Target, a bacterial acetyltransferase: MSQPLVNPGTVQIEDEVWLGEGVCVMPNVTIGKHSVIGSNAVVTKNIPPYSVAVGIPAKVIRQYNHETKGWERV

Starting antibody Fv, with heavy (H:) and light (L:) chains each numbered sequentially: VH: EVQLVESGGDLVKPGGSLKLSCAASGFTLSIGALSWVRQTPDKRLEWVATIIVVLNRIYYPDSVKGRFTISRDNAKNTLYLQMSSLKSEDSAMYYCARSGEENINVLAYWGQGTLVTVSA VL: DIVMTQSPSSLTVTAGEKVTMSCTSSQSLYRPFLLIDYLTWYQQKPGQPPKVLIYWADERDSGVPDRFTGSGSGTDFTLTISSVQAEDLAVYYCQNSLVNSITFGGGTKLELK

In silico complex, binder last:
Amino acid sequence: MSQPLVNPGTVQIEDEVWLGEGVCVMPNVTIGKHSVIGSNAVVTKNIPPYSVAVGIPAKVIRQYNHETKGWERV
Amino acid sequence: EVQLVESGGDLVKPGGSLKLSCAASGFTLSIGALSWVRQTPDKRLEWVATIIVVLNRIYYPDSVKGRFTISRDNAKNTLYLQMSSLKSEDSAMYYCARSGEENINVLAYWGQGTLVTVSA
Amino acid sequence: DIVMTQSPSSLTVTAGEKVTMSCTSSQSLYRPFLLIDYLTWYQQKPGQPPKVLIYWADERDSGVPDRFTGSGSGTDFTLTISSVQAEDLAVYYCQNSLVNSITFGGGTKLELK
């Protein structure tokens, strides 16, 4: 007996990502390293590294500036 | 234009039941979070229930848990609050509110309210 | 539950004066990984529902005049009106905006002489 081939989308959570409680990540999304996702956010698009994203749909609201070594509002 | 219109407030006896409606227009219920908040006669604001429709997640404070049920009908674009085992301390103006998209915990849009009075 | 305490309960001032009111929470509303203080300020004029003024402690909502300023972090928050105008007569509420623990302060009533 064989099962049908299933090809679901993938979710990639890179190193040191923090997901708040109840985050939903859609298929074929990558969350970049060192990013933070707020509780109950729905991630529908890739999130760049070193970012804070919140909401439904999730939007980046902070990004780390490596030159100033600080988080910036976007 | 976002609008929320509450209805169904009435005078009821203790132990009674009542179902409130909130007709939404200008948005679909899947955007953000939807809440019921009440204002008691002494003007205090009390959160009553929240639903995040796209996630089907529901939250209640302990004061109403087990007695109140938030629900929705997506086809009618309507939010509901089923109240049972009503007490005099449930007397209030009941508001329906919608969050912003980014700020799902911020109550960005409010209706004008519907009055519930629980009295013998 | 997070208890929100506002002071003073009422203020009476002259138009044009600076007004400051405080809100404290029994637990920190700051989430360091998100860089957000989950504190919201509302204005409620007589006969109207509340209206958002400031979210995330210091972000002014769209259309809110720049005389309204939110500040503070953690457990201690302040709303400042730099020059009070007649239309600012209202009750002001702070709110813990955390997902499943939403609570409101008791309000500060602002009146003009």
């Amino acid at each position: 007996m064989s099962q049908p081939l299933v090809n679901p989308g993938t979710v990639q959570i890179e190193d040191e990502v923090w997901l708040g409680e109840g985050v939903c990540v859609m298929p074929n999304v990558t969350i970049g390293k060192h990013s933070v996702i707020g509780s109950n956010a729905v991630v529908t698009k890739n999130i760049p590294p070193y970012s804070v994203a919140v909401g439904i749909p999730a939007k980046v609201i902070r990004q780390y500036n490596h030159e100033t070594k600080g988080w910036e509002r976007v | 234009e976002v609008q929320l219109v509450e209805s169904g407030g009435d005078l009821v006896k203790p132990g009674g039941s009542l179902k409130l409606s909130c007709a939404a227009s200008g948005f679909t219920l899947s955007i953000g979070a939807l809440s019921w908040v009440r204002q008691t006669p002494d003007k205090r604001l009390e959160w009553v229930a929240t639903i995040i429709v796209v996630l089907n997640r529901i939250y209640y404070p302990d004061s109403v848990k087990g007695r109140f049920t938030i629900s929705r009908d997506n086809a009618k674009n309507t939010l509901y609050l089923q109240m049972s085992s009503l007490k005099s301390e449930d007397s209030a103006m009941y508001y329906c509110a919608r969050s912003g998209e980014e700020n799902i915990n911020v109550l960005a849009y409010w209706g004008q309210g519907t009055l519930v009075t629980v009295s013998a | 539950d997070i208890v929100m305490t506002q002071s003073p309960s009422s203020l009476t001032v002259t138009a044009g004066e600076k007004v400051t009111m405080s809100c404290t929470s029994s637990q920190s509303l700051y989430r360091p990984f998100l860089l957000i203080d989950y504190l919201t300020w509302y204005q409620q004029k007589p006969g109207q529902p509340p209206k958002v003024l400031i979210y995330w402690a210091d972000e002014r909502d769209s259309g809110v005049p720049d005389r309204f300023t939110g500040s503070g972090s953690g457990t201690d928050f302040t709303l400042t009106i730099s020059s009070v105008q007649a239309e600012d007569l209202a009750v002001y509420y702070c709110q813990n905006s955390l997902v499943n623990s939403i609570t409101f302060g008791g309000g500060t009533k602002l009146e003009l002489k």

All structures and outcomes described here are computed, not measured, and come from assessing the interface of predicted complexes.

## Mutant 1

H:p.Glu102Ser/L:p.Phe33Lys/L:p.Leu35Gly/L:p.Ile36Leu is predicted to be strongly deleterious relative to the starting design, the first parent. In that parent, CDR-L1 lays L:Phe33 against target Trp18, L:Leu35 against Trp71 and L:Ile36 against Ile61, while H:Glu102 only grazes the target. The mutant cannot be placed reliably. Glycine removes a packing side chain and may loosen the loop, but the four effects cannot be separated.

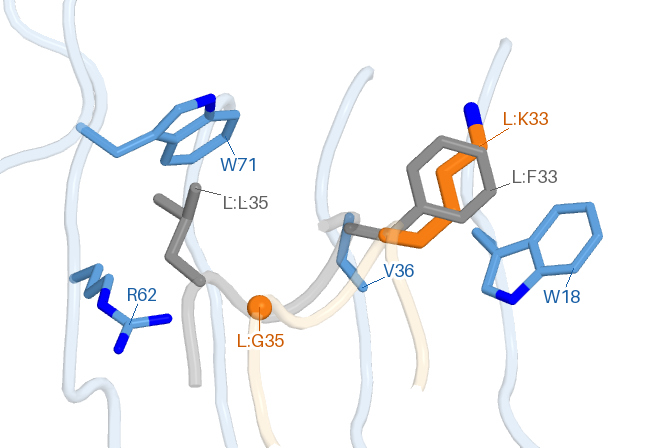
L:p.Phe33Lys and L:p.Leu35Gly near target Trp18, Arg62 and Trp71, with old side chains gray, new ones orange and target residues blue. In every panel, a dashed line is a polar contact in that particular model; the text counts only contacts that most of the models share.

## Mutant 2

H:p.Ile52Ser/H:p.Leu55Val ranks lower than the parent. In CDR-H2, H:Ile52 rests on target Asn40, and H:Leu55 covers Cys24, Asn40 and Val42. Both replacements are smaller and may leave this patch underfilled, although the mutant's position is too uncertain to show it.

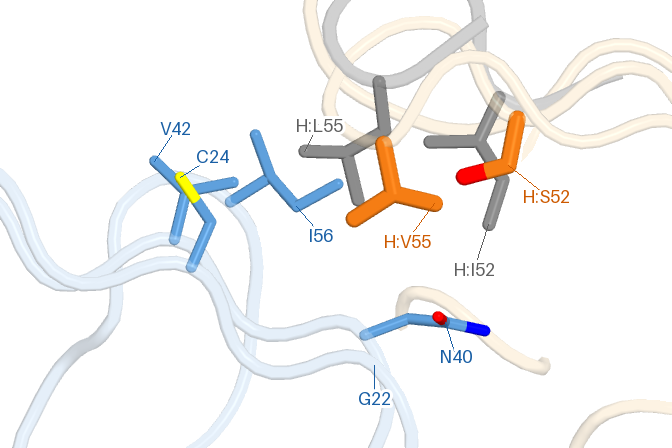
H:p.Ile52Ser and H:p.Leu55Val, laid onto the parent's pose, near target Cys24, Asn40 and Val42.

## Mutant 3

L:p.Glu59Lys/L:p.Val99Gln is predicted to be harmful. L:Glu59 in CDR-L2 forms a salt bridge with target Arg73, whereas lysine, carrying the same charge as arginine, finds no stable partner. Position L:99 in CDR-L3 stays peripheral, brushing Asn40 before and both Glu21 and Asn40 after. The charge reversal is the likelier cause, though it is not tested alone.

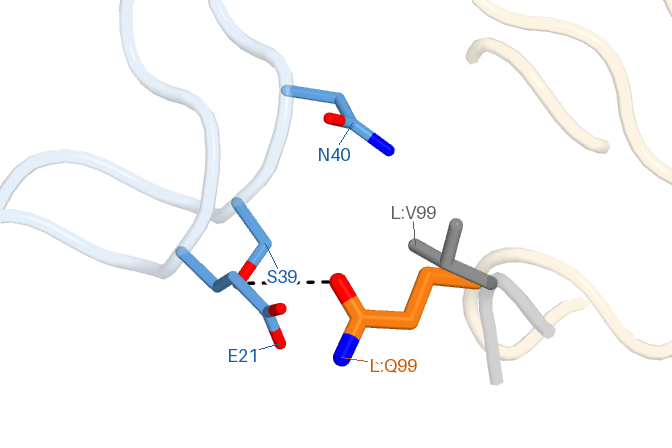
L:p.Val99Gln near target Glu21, Ser39 and Asn40.

## Mutant 4

H:p.Leu55Met/L:p.Leu35Val ranks far below the parent. Both leucines make nonpolar contacts, H:Leu55 around target Cys24 and Val42 and L:Leu35 on Trp71. Methionine is more flexible and valine shorter, so either could spoil the fit despite remaining hydrophobic. No dependable binding mode emerges to distinguish them.

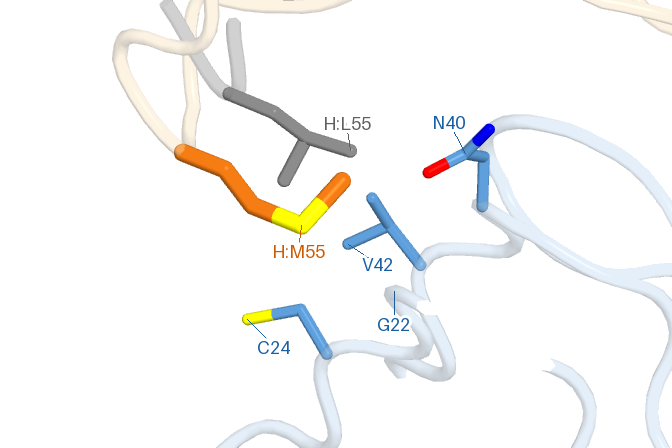
H:p.Leu55Met near target Cys24, Asn40 and Val42.

## Mutant 5

On its own, L:p.Leu35Pro is predicted to be severely damaging. Besides packing on target Trp71, L:Leu35 hydrogen-bonds through its backbone to Arg62. Proline has no amide hydrogen, restricts the backbone and has little reach, so it could disturb both interactions. The modelled complex no longer has a well-defined arrangement.

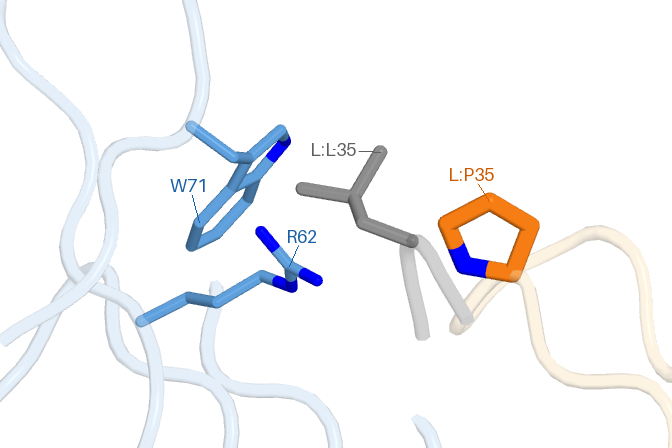
L:p.Leu35Pro near target Arg62 and Trp71.

## Mutant 6

H:p.Ile31Asn/L:p.Phe33Lys is predicted to be beneficial and becomes the parent. Position H:31 in CDR-H1 has no lasting target contact with either residue. L:Lys33 packs on target Trp18 as phenylalanine did, and lysine can suit an indole ring through its methylene chain and positive charge. The contacts do not reveal which substitution brings the gain, but lysine here is unlikely to account by itself for mutant 1.

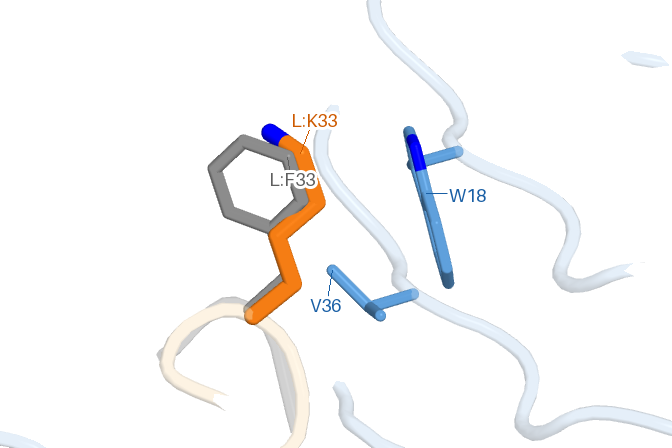
L:p.Phe33Lys near target Trp18 and Val36.

## Mutant 7

H:p.Arg57Gln ranks far lower than the new parent. H:Arg57 in CDR-H2 lies against target Gly22 and hydrogen-bonds to both the Gly22 backbone and Asn40. Glutamine retains only a glancing contact with Asn40. The length of arginine and its several hydrogen-bond donors appear necessary to link these two sites.

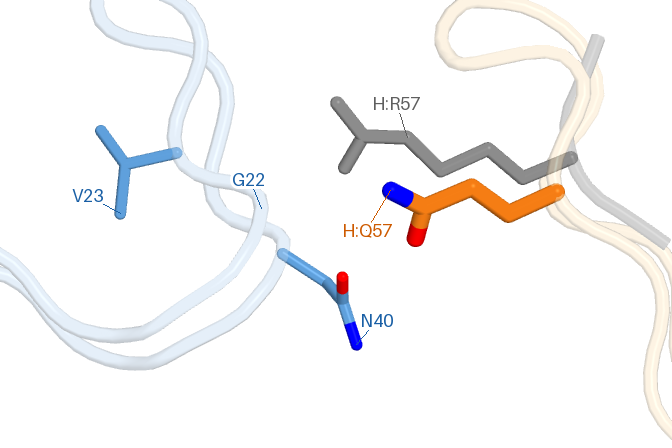
H:p.Arg57Gln near target Gly22, Val23 and Asn40.

## Mutant 8

L:p.Lys33Asn/L:p.Ile36Tyr is predicted to be highly deleterious. Asparagine offers less surface to target Trp18 than lysine does, and tyrosine puts a large ring where L:Ile36 meets Ile61. Lost packing and crowding are both plausible, but without a trustworthy model of the complex they remain conjectures.

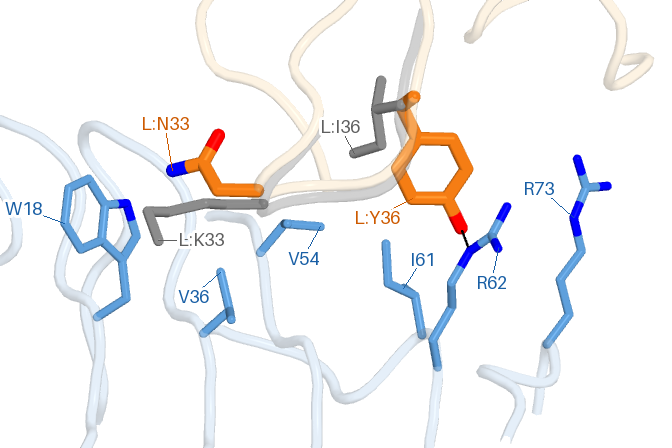
L:p.Lys33Asn and L:p.Ile36Tyr near target Trp18, Val54 and Ile61.

## Mutant 9

For H:p.Ile52Leu/L:p.Lys33Met/L:p.Leu34Trp/L:p.Trp56Leu, the prediction is severe harm. In the parent, L:Leu34 fits against target Val36, Gly38 and Val52, and L:Trp56 in CDR-L2 spans Val54 and Ile61. The mutant adds bulk at the first site and removes it at the second, while also altering the residues on Asn40 and Trp18. Its docking is unresolved, so no single substitution can be blamed.

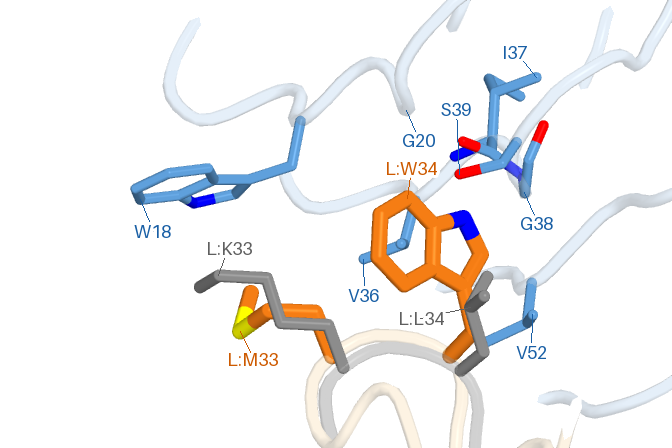
L:p.Leu34Trp and L:p.Lys33Met near target Trp18, Val36, Gly38 and Val52.

## Mutant 10

H:p.Tyr59Met/H:p.Glu101Asp/H:p.Ile104Met/L:p.Lys33Ser falls far below the parent in rank. H:Tyr59 hydrogen-bonds to target Asn40, a role methionine is poorly equipped to fill. In CDR-H3, H:Glu101 makes a backbone-to-backbone hydrogen bond with Ile56, on which H:Ile104 also packs. Serine, meanwhile, has little reach toward Trp18. Several contacts are at risk together, and the mutant has no reliable placement.

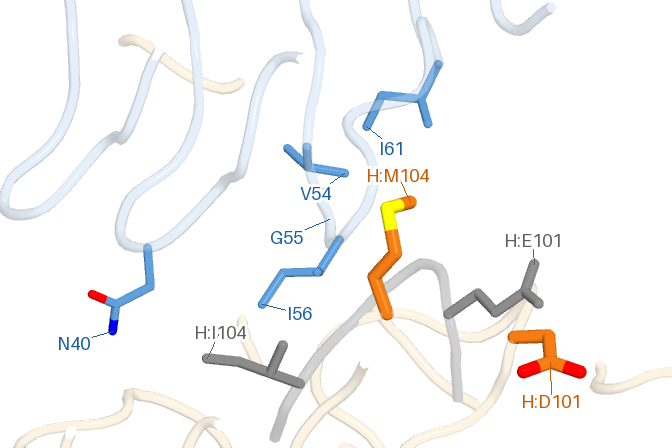
H:p.Ile104Met and H:p.Glu101Asp, laid onto the parent's pose, near target Asn40, Gly55 and Ile56.

## Mutant 11

H:p.Val54Ile/H:p.Leu55Lys/H:p.Glu101Asp/L:p.Lys33Arg is predicted to be damaging. H:Asp101 keeps the backbone bond to target Ile56, L:Arg33 still lies on Trp18, and H:Ile54 packs on Val42, which valine only skimmed. H:Lys55, however, leaves Cys24 and Val42 for Gly22. The unchanged H:Arg57 gives up Gly22 and Asn40 and forms a salt bridge with Glu21, an exchange that may underlie the decline.

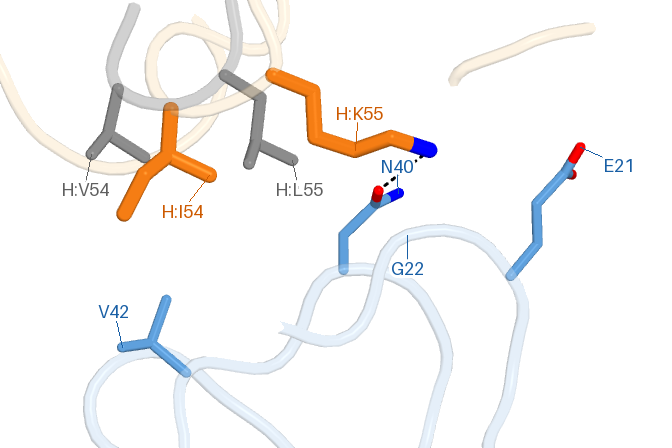
H:p.Leu55Lys and H:p.Val54Ile near target Glu21, Gly22, Asn40 and Val42, with the parent laid onto the new pose.

## Mutant 12

H:p.Tyr59Ser/L:p.Asp58Gln ranks lower. Serine loses the hydrogen bond from H:Tyr59 to target Asn40, presumably for lack of reach, and neutral glutamine loses the salt bridge from L:Asp58 to Arg73. L:Ile36 also leaves Ile61. New contacts, including a salt bridge from H:Glu102 to Arg73, apparently do not compensate.

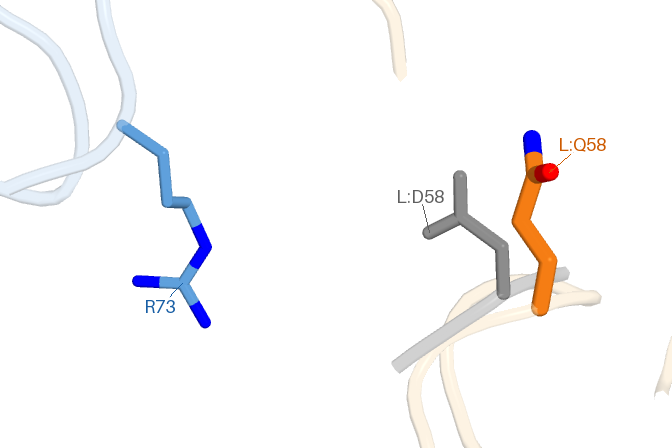
L:p.Asp58Gln near target Arg73.

## Mutant 13

The single substitution H:p.Ile104Met is predicted to be deleterious. Methionine keeps the packing on target Ile56 and extends to Asn40, so lost contact does not explain the result. The more rigid, branched isoleucine may simply fit this surface better.

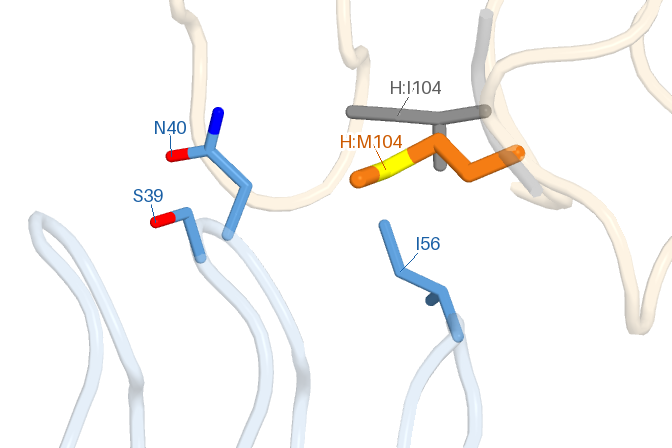
H:p.Ile104Met near target Ser39, Asn40 and Ile56.

## Mutant 14

H:p.Ile52Pro/H:p.Tyr59Gln/L:p.Leu34Pro/L:p.Leu35Ile is predicted to be very harmful. Both heavy-chain positions lose target Asn40. Nearby, H:Leu55 comes off Cys24 and Val42 and H:Arg57 loses its bond to Gly22, suggesting a wider disturbance of CDR-H2. L:Pro34 keeps Gly38 but trades Val36 and Val52 for Val54, whereas L:Ile35 preserves the leucine's contacts.

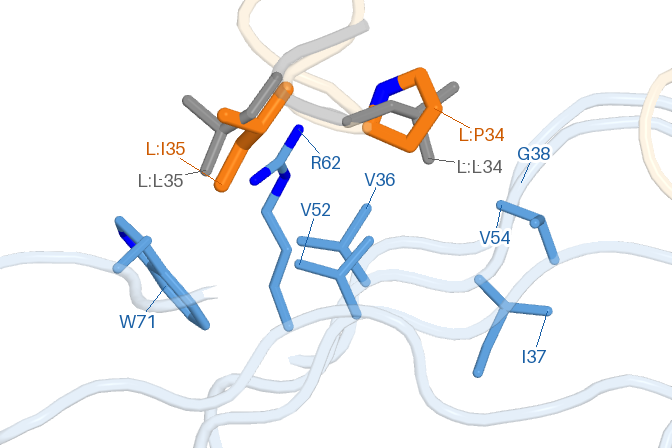
L:p.Leu34Pro and L:p.Leu35Ile near target Gly38, Val54, Arg62 and Trp71.

## Mutant 15

L:p.Leu35Ile alone is predicted to be neutral, and the parent is kept. Isoleucine retains the backbone bond to target Arg62 and the packing on Trp71, losing only the packing on Arg62. An aliphatic side chain of leucine's size therefore seems sufficient, and mutant 14's decline probably arises from its other substitutions.

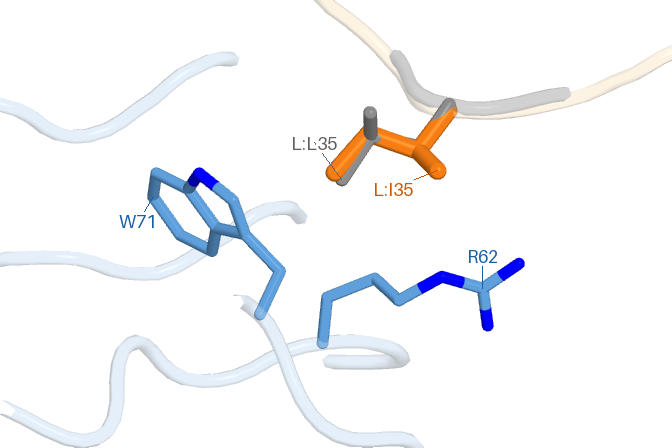
L:p.Leu35Ile near target Arg62 and Trp71.

## Mutant 16

L:p.Ile102Gln ranks higher and is carried forward. Neither residue at this CDR-L3 position makes persistent contact with the target, and the only other change is that H:Leu55 loses Cys24. The contacts leave the gain unexplained, though an indirect effect on loop shape is possible.

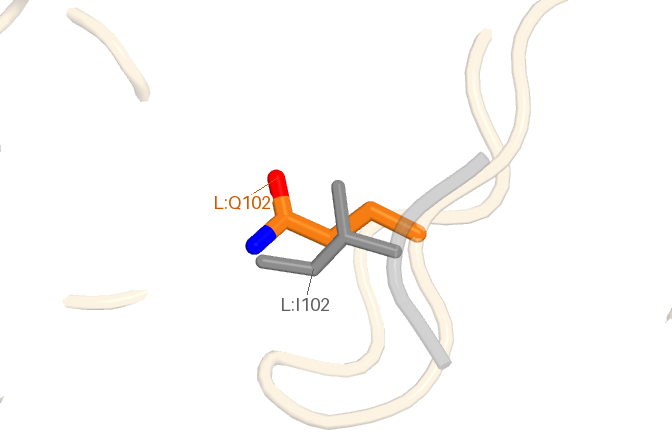
L:p.Ile102Gln, with no target residue close enough to be drawn.

## Mutant 17

H:p.Ala33Val/H:p.Glu102Asn/L:p.Leu98Asp/L:p.Ser101Thr is predicted to be advantageous and replaces the parent. H:Asn102 exchanges the glutamate's salt bridge with target Lys59 for a hydrogen bond to the Pro57 backbone, while still packing on Lys59. Its amide can donate to a carbonyl, which a carboxylate cannot. H:Val33 lightly touches Ile56, and both CDR-L3 positions remain out of steady contact. Elsewhere, L:Leu34 loses Val36 and L:Ile36 loses Ile61. The new bond may contribute, but the gain belongs to the four substitutions together.

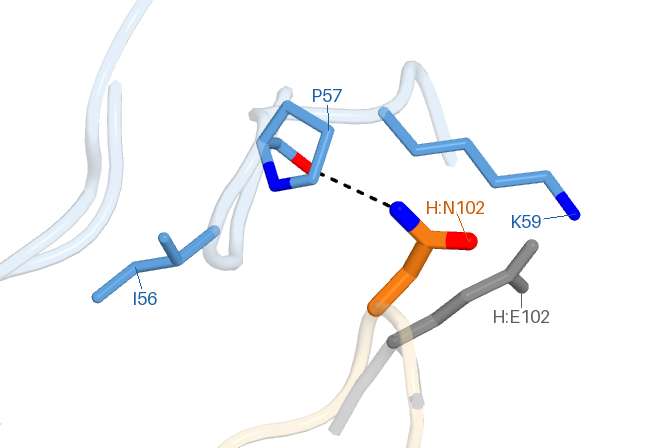
H:p.Glu102Asn near target Ile56, Pro57 and Lys59.

## Mutant 18

H:p.Arg57Gln/L:p.Leu34Trp is predicted to be severely deleterious, and its position on the target is undetermined. Glutamine again removes the arginine that links target Gly22 and Asn40, a change that was very costly alone. Tryptophan may also be too large where L:Leu34 meets Gly38 and Val52, but it is never tested separately.

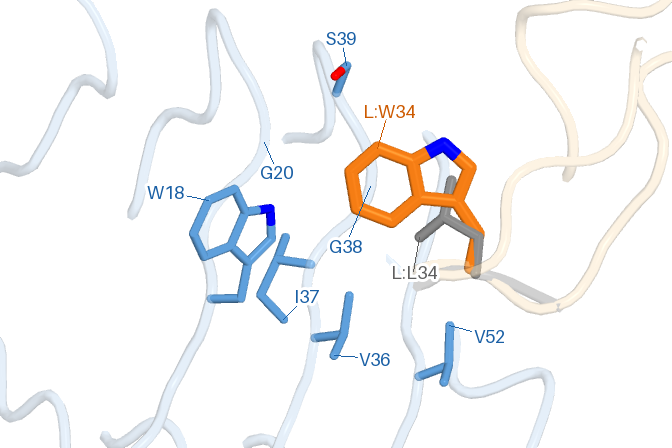
L:p.Leu34Trp near target Val36, Gly38 and Val52.

## What the predictions favor

Mutant 17 is the best design overall and ranks far above the start, with a confidently modelled interface. It carries H:p.Ile31Asn/H:p.Ala33Val/H:p.Glu102Asn/L:p.Phe33Lys/L:p.Leu98Asp/L:p.Ser101Thr/L:p.Ile102Gln.

Final sequence: VH: EVQLVESGGDLVKPGGSLKLSCAASGFTLSNGVLSWVRQTPDKRLEWVATIIVVLNRIYYPDSVKGRFTISRDNAKNTLYLQMSSLKSEDSAMYYCARSGENNINVLAYWGQGTLVTVSA VL: DIVMTQSPSSLTVTAGEKVTMSCTSSQSLYRPKLLIDYLTWYQQKPGQPPKVLIYWADERDSGVPDRFTGSGSGTDFTLTISSVQAEDLAVYYCQNSDVNTQTFGGGTKLELK

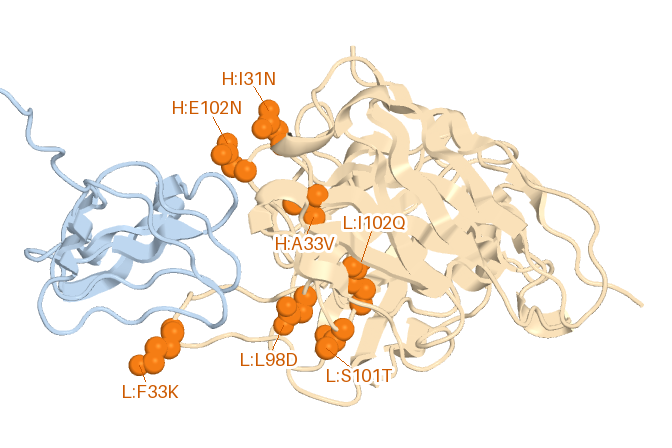
The whole final complex, with the target pale blue, the binder pale orange and side chains that differ from the start as orange spheres.

On the heavy chain, the predictions favor long hydrogen-bonding side chains around target Gly22 and Asn40, above all H:Arg57, supported by H:Tyr59. Branched aliphatic residues supply the packing: H:Ile52 on Asn40, H:Leu55 on Cys24 and Val42, and H:Val54 and H:Ile104 on Ile56. A neutral amide at H:102 suits the Pro57 backbone.

On the light chain, they favor L:Lys33 on target Trp18, L:Leu34 on Gly38 and Val52, leucine or isoleucine at L:35 on Trp71, and the broad ring of L:Trp56 over Val54 and Ile61. Target Arg73 is best met by the two carboxylates of L:Asp58 and L:Glu59.

The clearest changes to avoid, each tested alone, are glutamine at H:57, proline at L:35 and methionine at H:104. Combined mutants also argue, less directly, against removing the acids facing Arg73, shrinking the CDR-H2 contacts or adding large aromatic rings at L:34 and L:36. Every predicted gain leaves those main contact residues in place and includes a polar substitution at a position with no steady target contact.